Mutations in a minibinder against a mismatch-specific DNA-glycosylase

The target was a mismatch-specific DNA-glycosylase from Micrococcaceae.

Target sequence: MAGEKLPDIMGPDLGVVFVGASAGKRSAEAGHYYSNGGNRFYRWLHETGFTPNLLKPTDDHLLPVFGIGLTDLSKTYAGMDGSEEQSDSFDCKGLIDRLTTLRPKVVAFAGKLGVEASFGSFIGYFGDVHFGPQDWAVGESLVFVLPSTSSANPATRPLKGVNGLERPPVDYWHGLAAFLDR

Starting binder sequence: MSEKEEKIEILKSQLETFSPKKERLEDLVKSFSNSSSAKIVETAVEDIEVVIKRKEEKLKELEK

Folding the sequences together gives this model.
Amino acid sequence: MAGEKLPDIMGPDLGVVFVGASAGKRSAEAGHYYSNGGNRFYRWLHETGFTPNLLKPTDDHLLPVFGIGLTDLSKTYAGMDGSEEQSDSFDCKGLIDRLTTLRPKVVAFAGKLGVEASFGSFIGYFGDVHFGPQDWAVGESLVFVLPSTSSANPATRPLKGVNGLERPPVDYWHGLAAFLDR
Amino acid sequence: MSEKEEKIEILKSQLETFSPKKERLEDLVKSFSNSSSAKIVETAVEDIEVVIKRKEEKLKELEK
Repeated sequence: MAGEKLPDIMGPDLGVVFVGASAGKRSAEAGHYYSNGGNRFYRWLHETGFTPNLLKPTDDHLLPVFGIGLTDLSKTYAGMDGSEEQSDSFDCKGLIDRLTTLRPKVVAFAGKLGVEASFGSFIGYFGDVHFGPQDWAVGESLVFVLPSTSSANPATRPLKGVNGLERPPVDYWHGLAAFLDR
Repeated sequence: MSEKEEKIEILKSQLETFSPKKERLEDLVKSFSNSSSAKIVETAVEDIEVVIKRKEEKLKELEK
């Protein structure tokens, strides 16, 4: 695909597909998801039991062996979160088409920025976005919204979940892992 | 099948997934010997309860 920053790492019927907003600069340069220094994605996957070993960004292509896929809401933007250029590049229809074709059990947004900025209104959800499982769906897939793994966000500051209670960011990742019997 | 009927079937299928998962997680909470692990999973169950209730309400609205 012309202009893509990172290729999708997906296949049919995966247990979970994690959806980022877009590639970070270092990730796009490396050609591997979540390559920015300090990003917690691989550590949190290991800590919560999604992977049996701590993986590196260069191992991202192995994630489907564990039932895990990766994609982004924008395939054509790389850089920092929060810009108008990033939000203008979000492709909600394209994302939905890919996910409804591949039918993952769970779609997990790795951060709420893309949901708040674009995806929520695209699917007709206008309420506040809280972390955890969602009452809306993507095709037949169940949806979770998880705290971002980016080091730009505090690692331990409690965040509000769907039940109205606050807990540390990683607890939402544990909740999804437990839901998926990991 | 109409669009309304399709939405109803998706909601029913998702509730059939959520309810057994909730029950298994509730059982898992009871099995923990340490309160920290139990609390993490218990809080996840509370999120799931909210989502089940909201999906049930959506289903009732569609079936009017």

All structures and binding effects described here, however plausible, were computed rather than measured.

The first mutant combined V50W and K58Y in the binder's second helix. V50 had rested against target loop residues V162 and N163, while K58 had formed a salt bridge and a backbone hydrogen bond with the target's D135. The pair was predicted to weaken binding greatly, so the starting sequence remained the working design. W50 reached D135, but Y58 made no lasting contact, and the missing charge may have contributed to the loss.

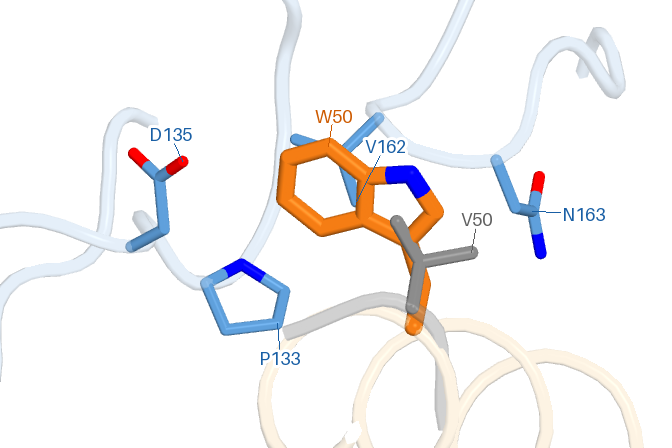
V50W is shown with the old side chain in gray, the new one in orange, and target residues P133, D135, V162 and N163 in blue. The close-ups each come from a single predicted structure, whose polar contacts are dashed; some don't hold up in repeat predictions, and the text doesn't count them.

I40S and D47N also changed the second helix. I40 had touched the target's D171 and H174, while D47 had contacted target residue P133, hydrogen-bonded to V162 and N163, and formed a salt bridge with R167. This mutant was a far poorer predicted binder. It could not be placed reliably on the target, possibly because it gave up both a hydrophobic contact and a charge pair.

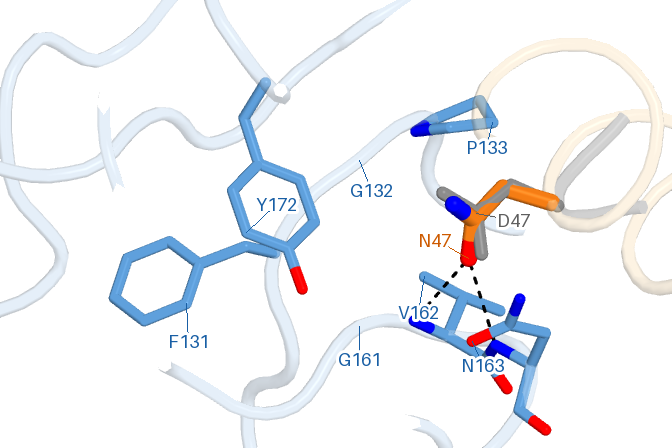
D47N is shown near target residues P133, V162 and N163.

K21G removed a first-helix side chain that had packed against the target's F179, hydrogen-bonded to its backbone and paired with neighbouring D181. It was predicted to weaken binding. Glycine only grazed F179, and the lost interactions, perhaps together with a more flexible helix, were the likely cause.

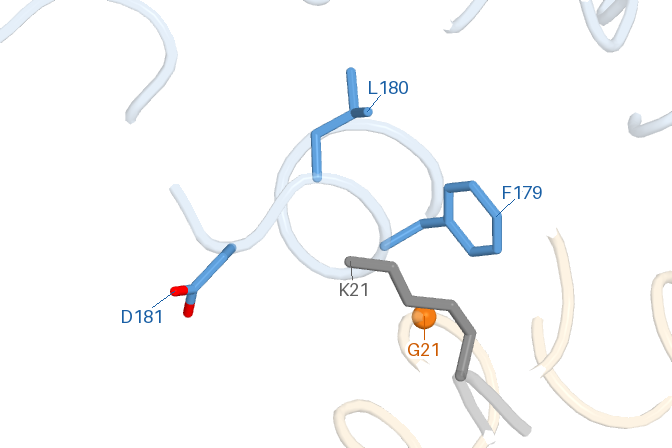
K21G is shown with target residues F179, L180 and D181.

D47E lengthened the acid that paired with the target's R167, and V51N replaced a second-helix valine lying against target residues P133, Q134 and D135. The result was a much poorer predicted binder, with no dependable bound arrangement. Glutamate may have been too long for the site, or asparagine too polar for the valine's place.

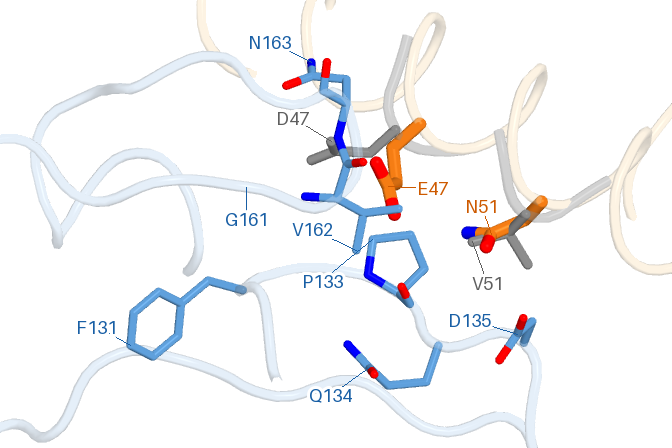
D47E and V51N are laid onto the working design's pose, near target residues P133, Q134, D135, V162 and N163.

R24H and K55R altered one residue in each helix. R24 had scarcely reached the target's D181, and K55 had leaned on the target's D135. Together they were predicted to weaken binding sharply. H24 hydrogen-bonded to D181 and R55 to the D135 backbone, but the binder's K58 lost its bonds to D135, suggesting competition for that aspartate.

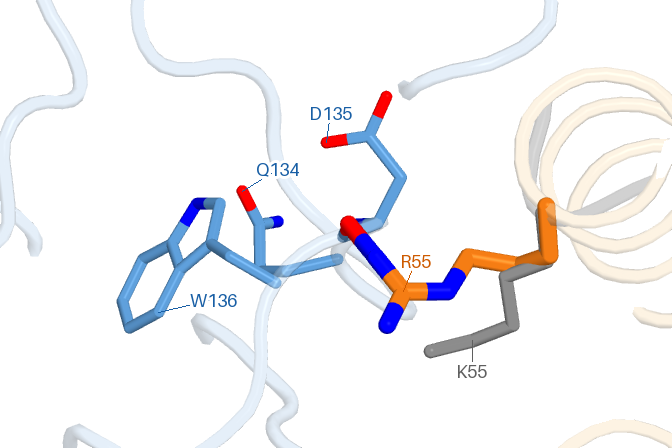
K55R is shown beside target residues Q134, D135 and W136.

The next mutant carried A44E and V50A. In the second helix, A44 had lightly touched the target's R167 and G175, and V50 had met its V162 and N163. Predicted binding was far weaker, and the complex could not be modelled with confidence. A carboxylate may have been hard to bury at position 44, although trimming V50 could also have mattered.

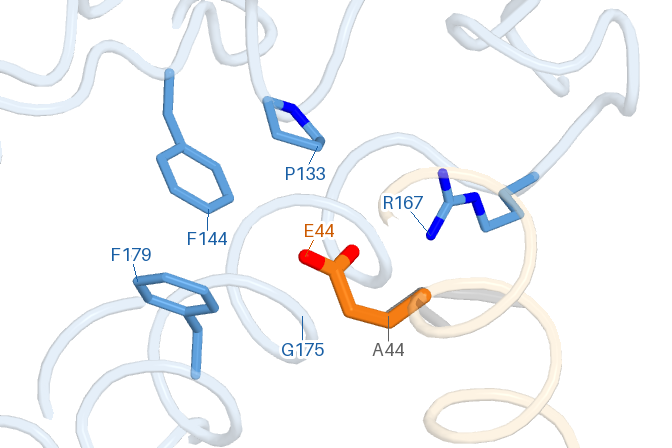
A44E is shown among target residues P133, F144, R167, G175 and F179.

D47L alone replaced the aspartate bonded to the target's V162, N163 and R167. It too gave a much poorer predicted binder without a reliable placement. Leucine is similar in shape to aspartate but has neither its charge nor its side-chain hydrogen bonding, which suggested that this site needed polar chemistry.

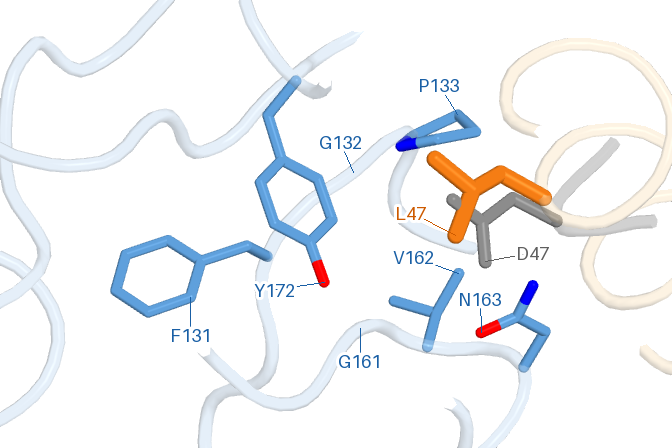
D47L is shown near target residues P133, V162 and N163.

T43N changed a second-helix threonine that had touched the target's R167 and used its own backbone to hydrogen-bond to the target's N163. The mutation was predicted to strengthen binding and entered the working design. N43 kept the R167 contact, and both it and the binder's E46 hydrogen-bonded to N163, although D47 gave up its bond to that side chain. The amide probably allowed a more favorable polar network around this loop.

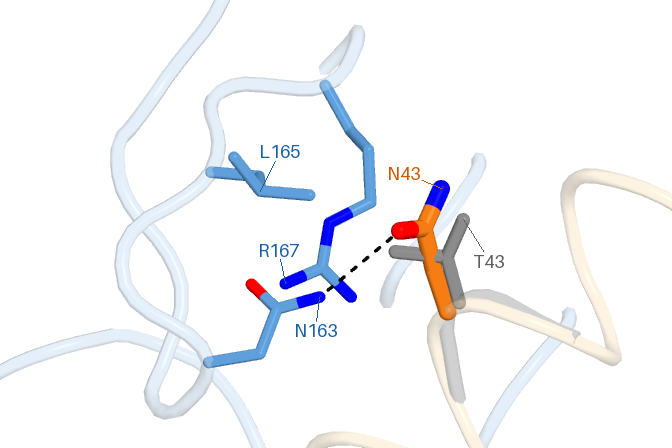
T43N is shown with target residues N163, L165 and R167.

Q14M and E46L were then made on this background. Q14, in the first helix, had touched the target's L142 and hydrogen-bonded to the backbone of its E140 and S141, while E46 had bonded to target residue N163. The mutant was a poorer predicted binder. M14 lay against the target's D135 and L142, and L46 against N163, but neither could supply the old hydrogen bonds. That loss, or the release of D135 by the binder's K58, may have been responsible.

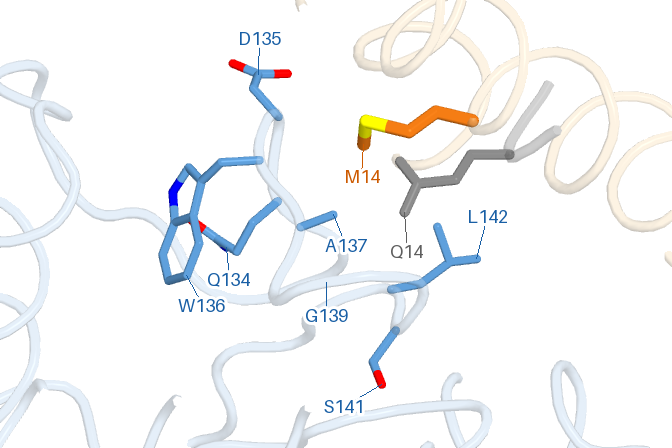
Q14M is shown near target residues D135, S141 and L142.

V50W returned on its own, at a valine that now touched only the target's V162. It was predicted to weaken binding. The tryptophan spread across target residues D135, V162 and N163 and bonded to the V162 backbone, yet the binder's N43 and E46 lost their hydrogen bonds to N163. The large ring apparently disturbed more than it added.

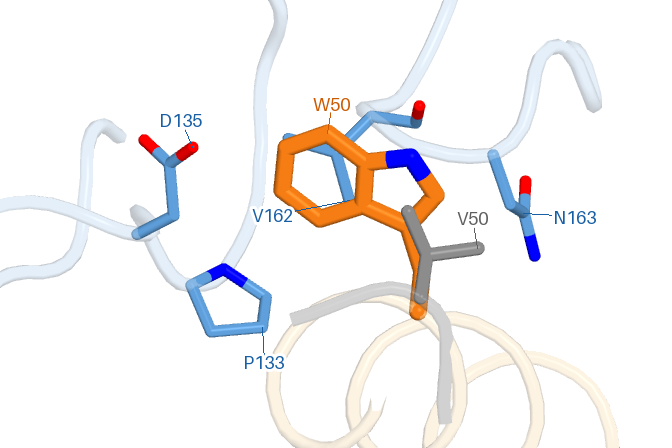
V50W is shown with target residues P133, D135, V162 and N163.

Q14M was next paired with A38G, again replacing the glutamine that met the target's E140, S141 and L142, along with a second-helix alanine that had no stable contact. Predicted binding weakened greatly. M14 touched only L142, G38 stayed off the target, and the binder's K58 again released the target's D135. Glycine may also have destabilized the helix.

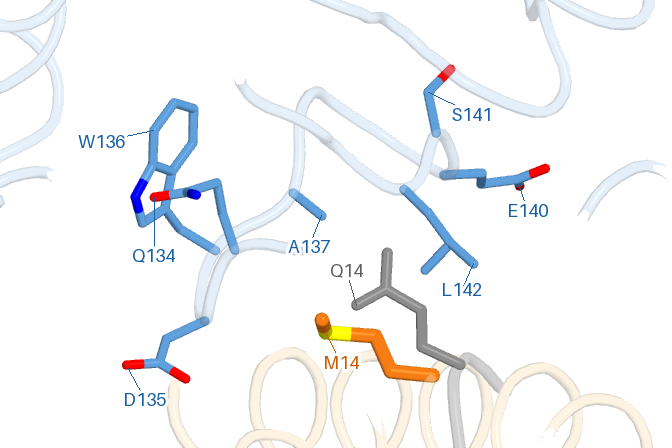
Q14M is shown beside target residues E140, S141 and L142.

S37M and K55L lay toward opposite ends of the second helix. S37 had made no persistent contact, whereas K55 had packed against the target's D135 and, in the working design, bonded to its backbone. This mutant was a better predicted binder, and both mutations were carried forward with T43N. M37 brushed the target's H174, and L55 remained against D135. These contacts did not explain the gain; both new residues favor helices, but neither was tested alone.

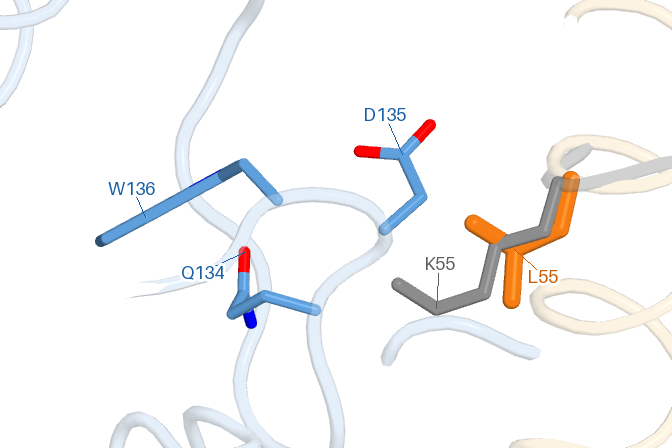
K55L is shown beside target residues Q134, D135 and W136.

Q14M was then combined with N34P. By now Q14 touched only the target's L142, and N34, in the binder's loop, had no regular partner. Predicted binding was essentially unchanged, and the working design was retained. M14 added contacts with target residues D135, W136 and A137 without evident benefit. It may have been tolerated because Q14 had no hydrogen bonds left to lose, although its companion mutation also differed.

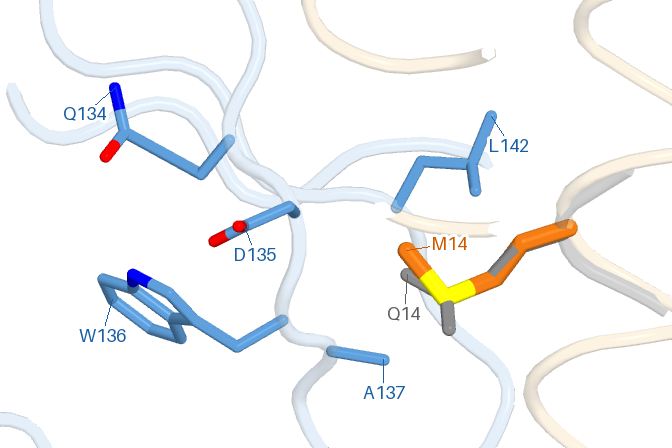
Q14M is shown with target residues D135, W136, A137 and L142.

L25R and D47N replaced a first-helix leucine resting on the target's A178 and the aspartate paired with the target's R167. They were predicted to weaken binding. R25 made no sustained contact, while N47 kept the hydrogen bonds to the target backbone at V162 and N163 but lacked the salt bridge. Either loss could have accounted for the result.

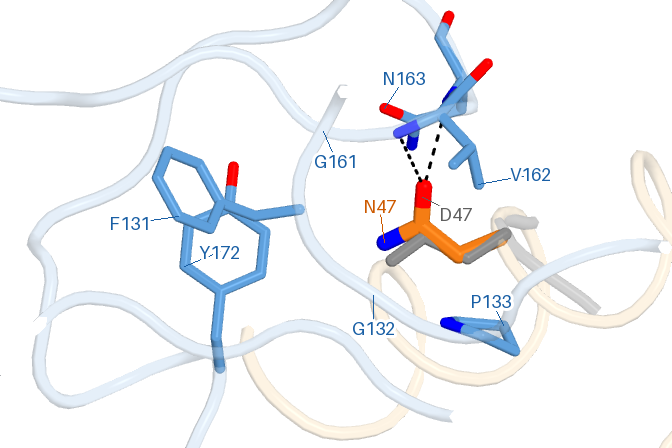
D47N is shown among target residues P133, V162 and N163.

E6K changed a first-helix residue without a steady target contact, and A44L enlarged the alanine that grazed the target's R167 and G175. The pair left predicted binding about the same and was not adopted. K6 remained off the interface, while L44 settled against target residues P133, F144, G175 and F179. This largely nonpolar patch seemed to accommodate leucine, but the added contacts brought no net gain.

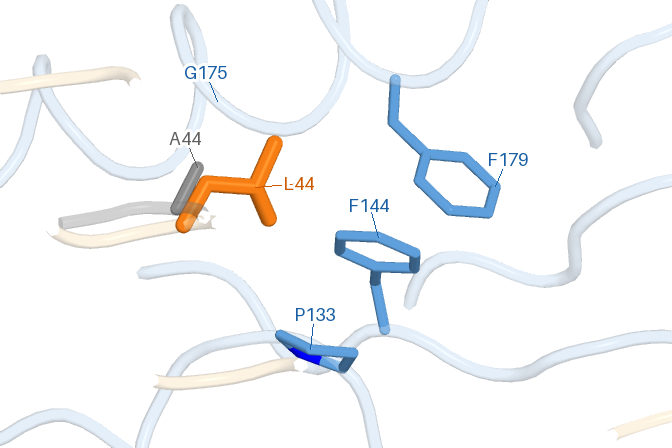
A44L is shown with target residues P133, F144, G175 and F179.

The best design overall carried S37M, T43N and K55L. It was a far better predicted binder than the starting sequence, and its interface was modelled with confidence.

Final binder sequence: MSEKEEKIEILKSQLETFSPKKERLEDLVKSFSNSSMAKIVENAVEDIEVVIKRLEEKLKELEK

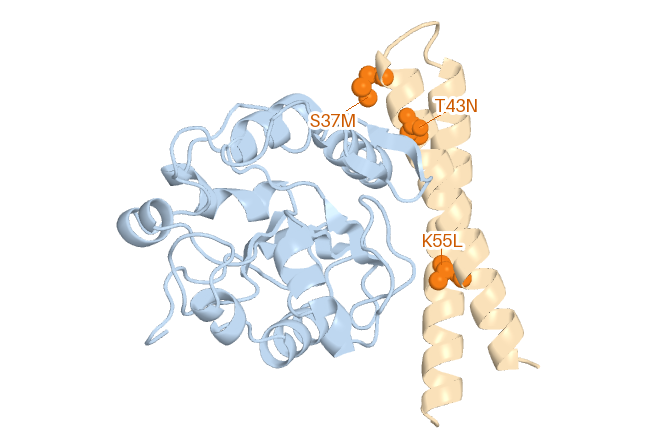
The final complex is shown with the target in pale blue, the binder in pale orange, and the side chains from S37M, T43N and K55L as orange spheres.

The predictions favored short, polar side chains facing the target's V162, N163 and R167, notably aspartate at binder position 47 and asparagine at 43, supported by the longer E46. Every mutant that replaced D47 fared worse. They also favored lysine at 21, against the target's F179 and D181, and probably at 58, against its D135. Binder residues Q14, T17, F18, L25, I40, I48 and V51 supplied packing across target residues P133, L142, H174, A178 and F179, although none was mutated alone. Methionine at 37 and leucine at 55 were favored as a pair.

The clearest things to avoid in the binder were leucine at 47, glycine at 21 and tryptophan at 50. Paired mutations argued less directly against an acid at 44, arginine at 55 and polar replacements at 25, 40 and 51. Overall, the predictions favored preserving the polar network around the target's N163 over simply adding contact area.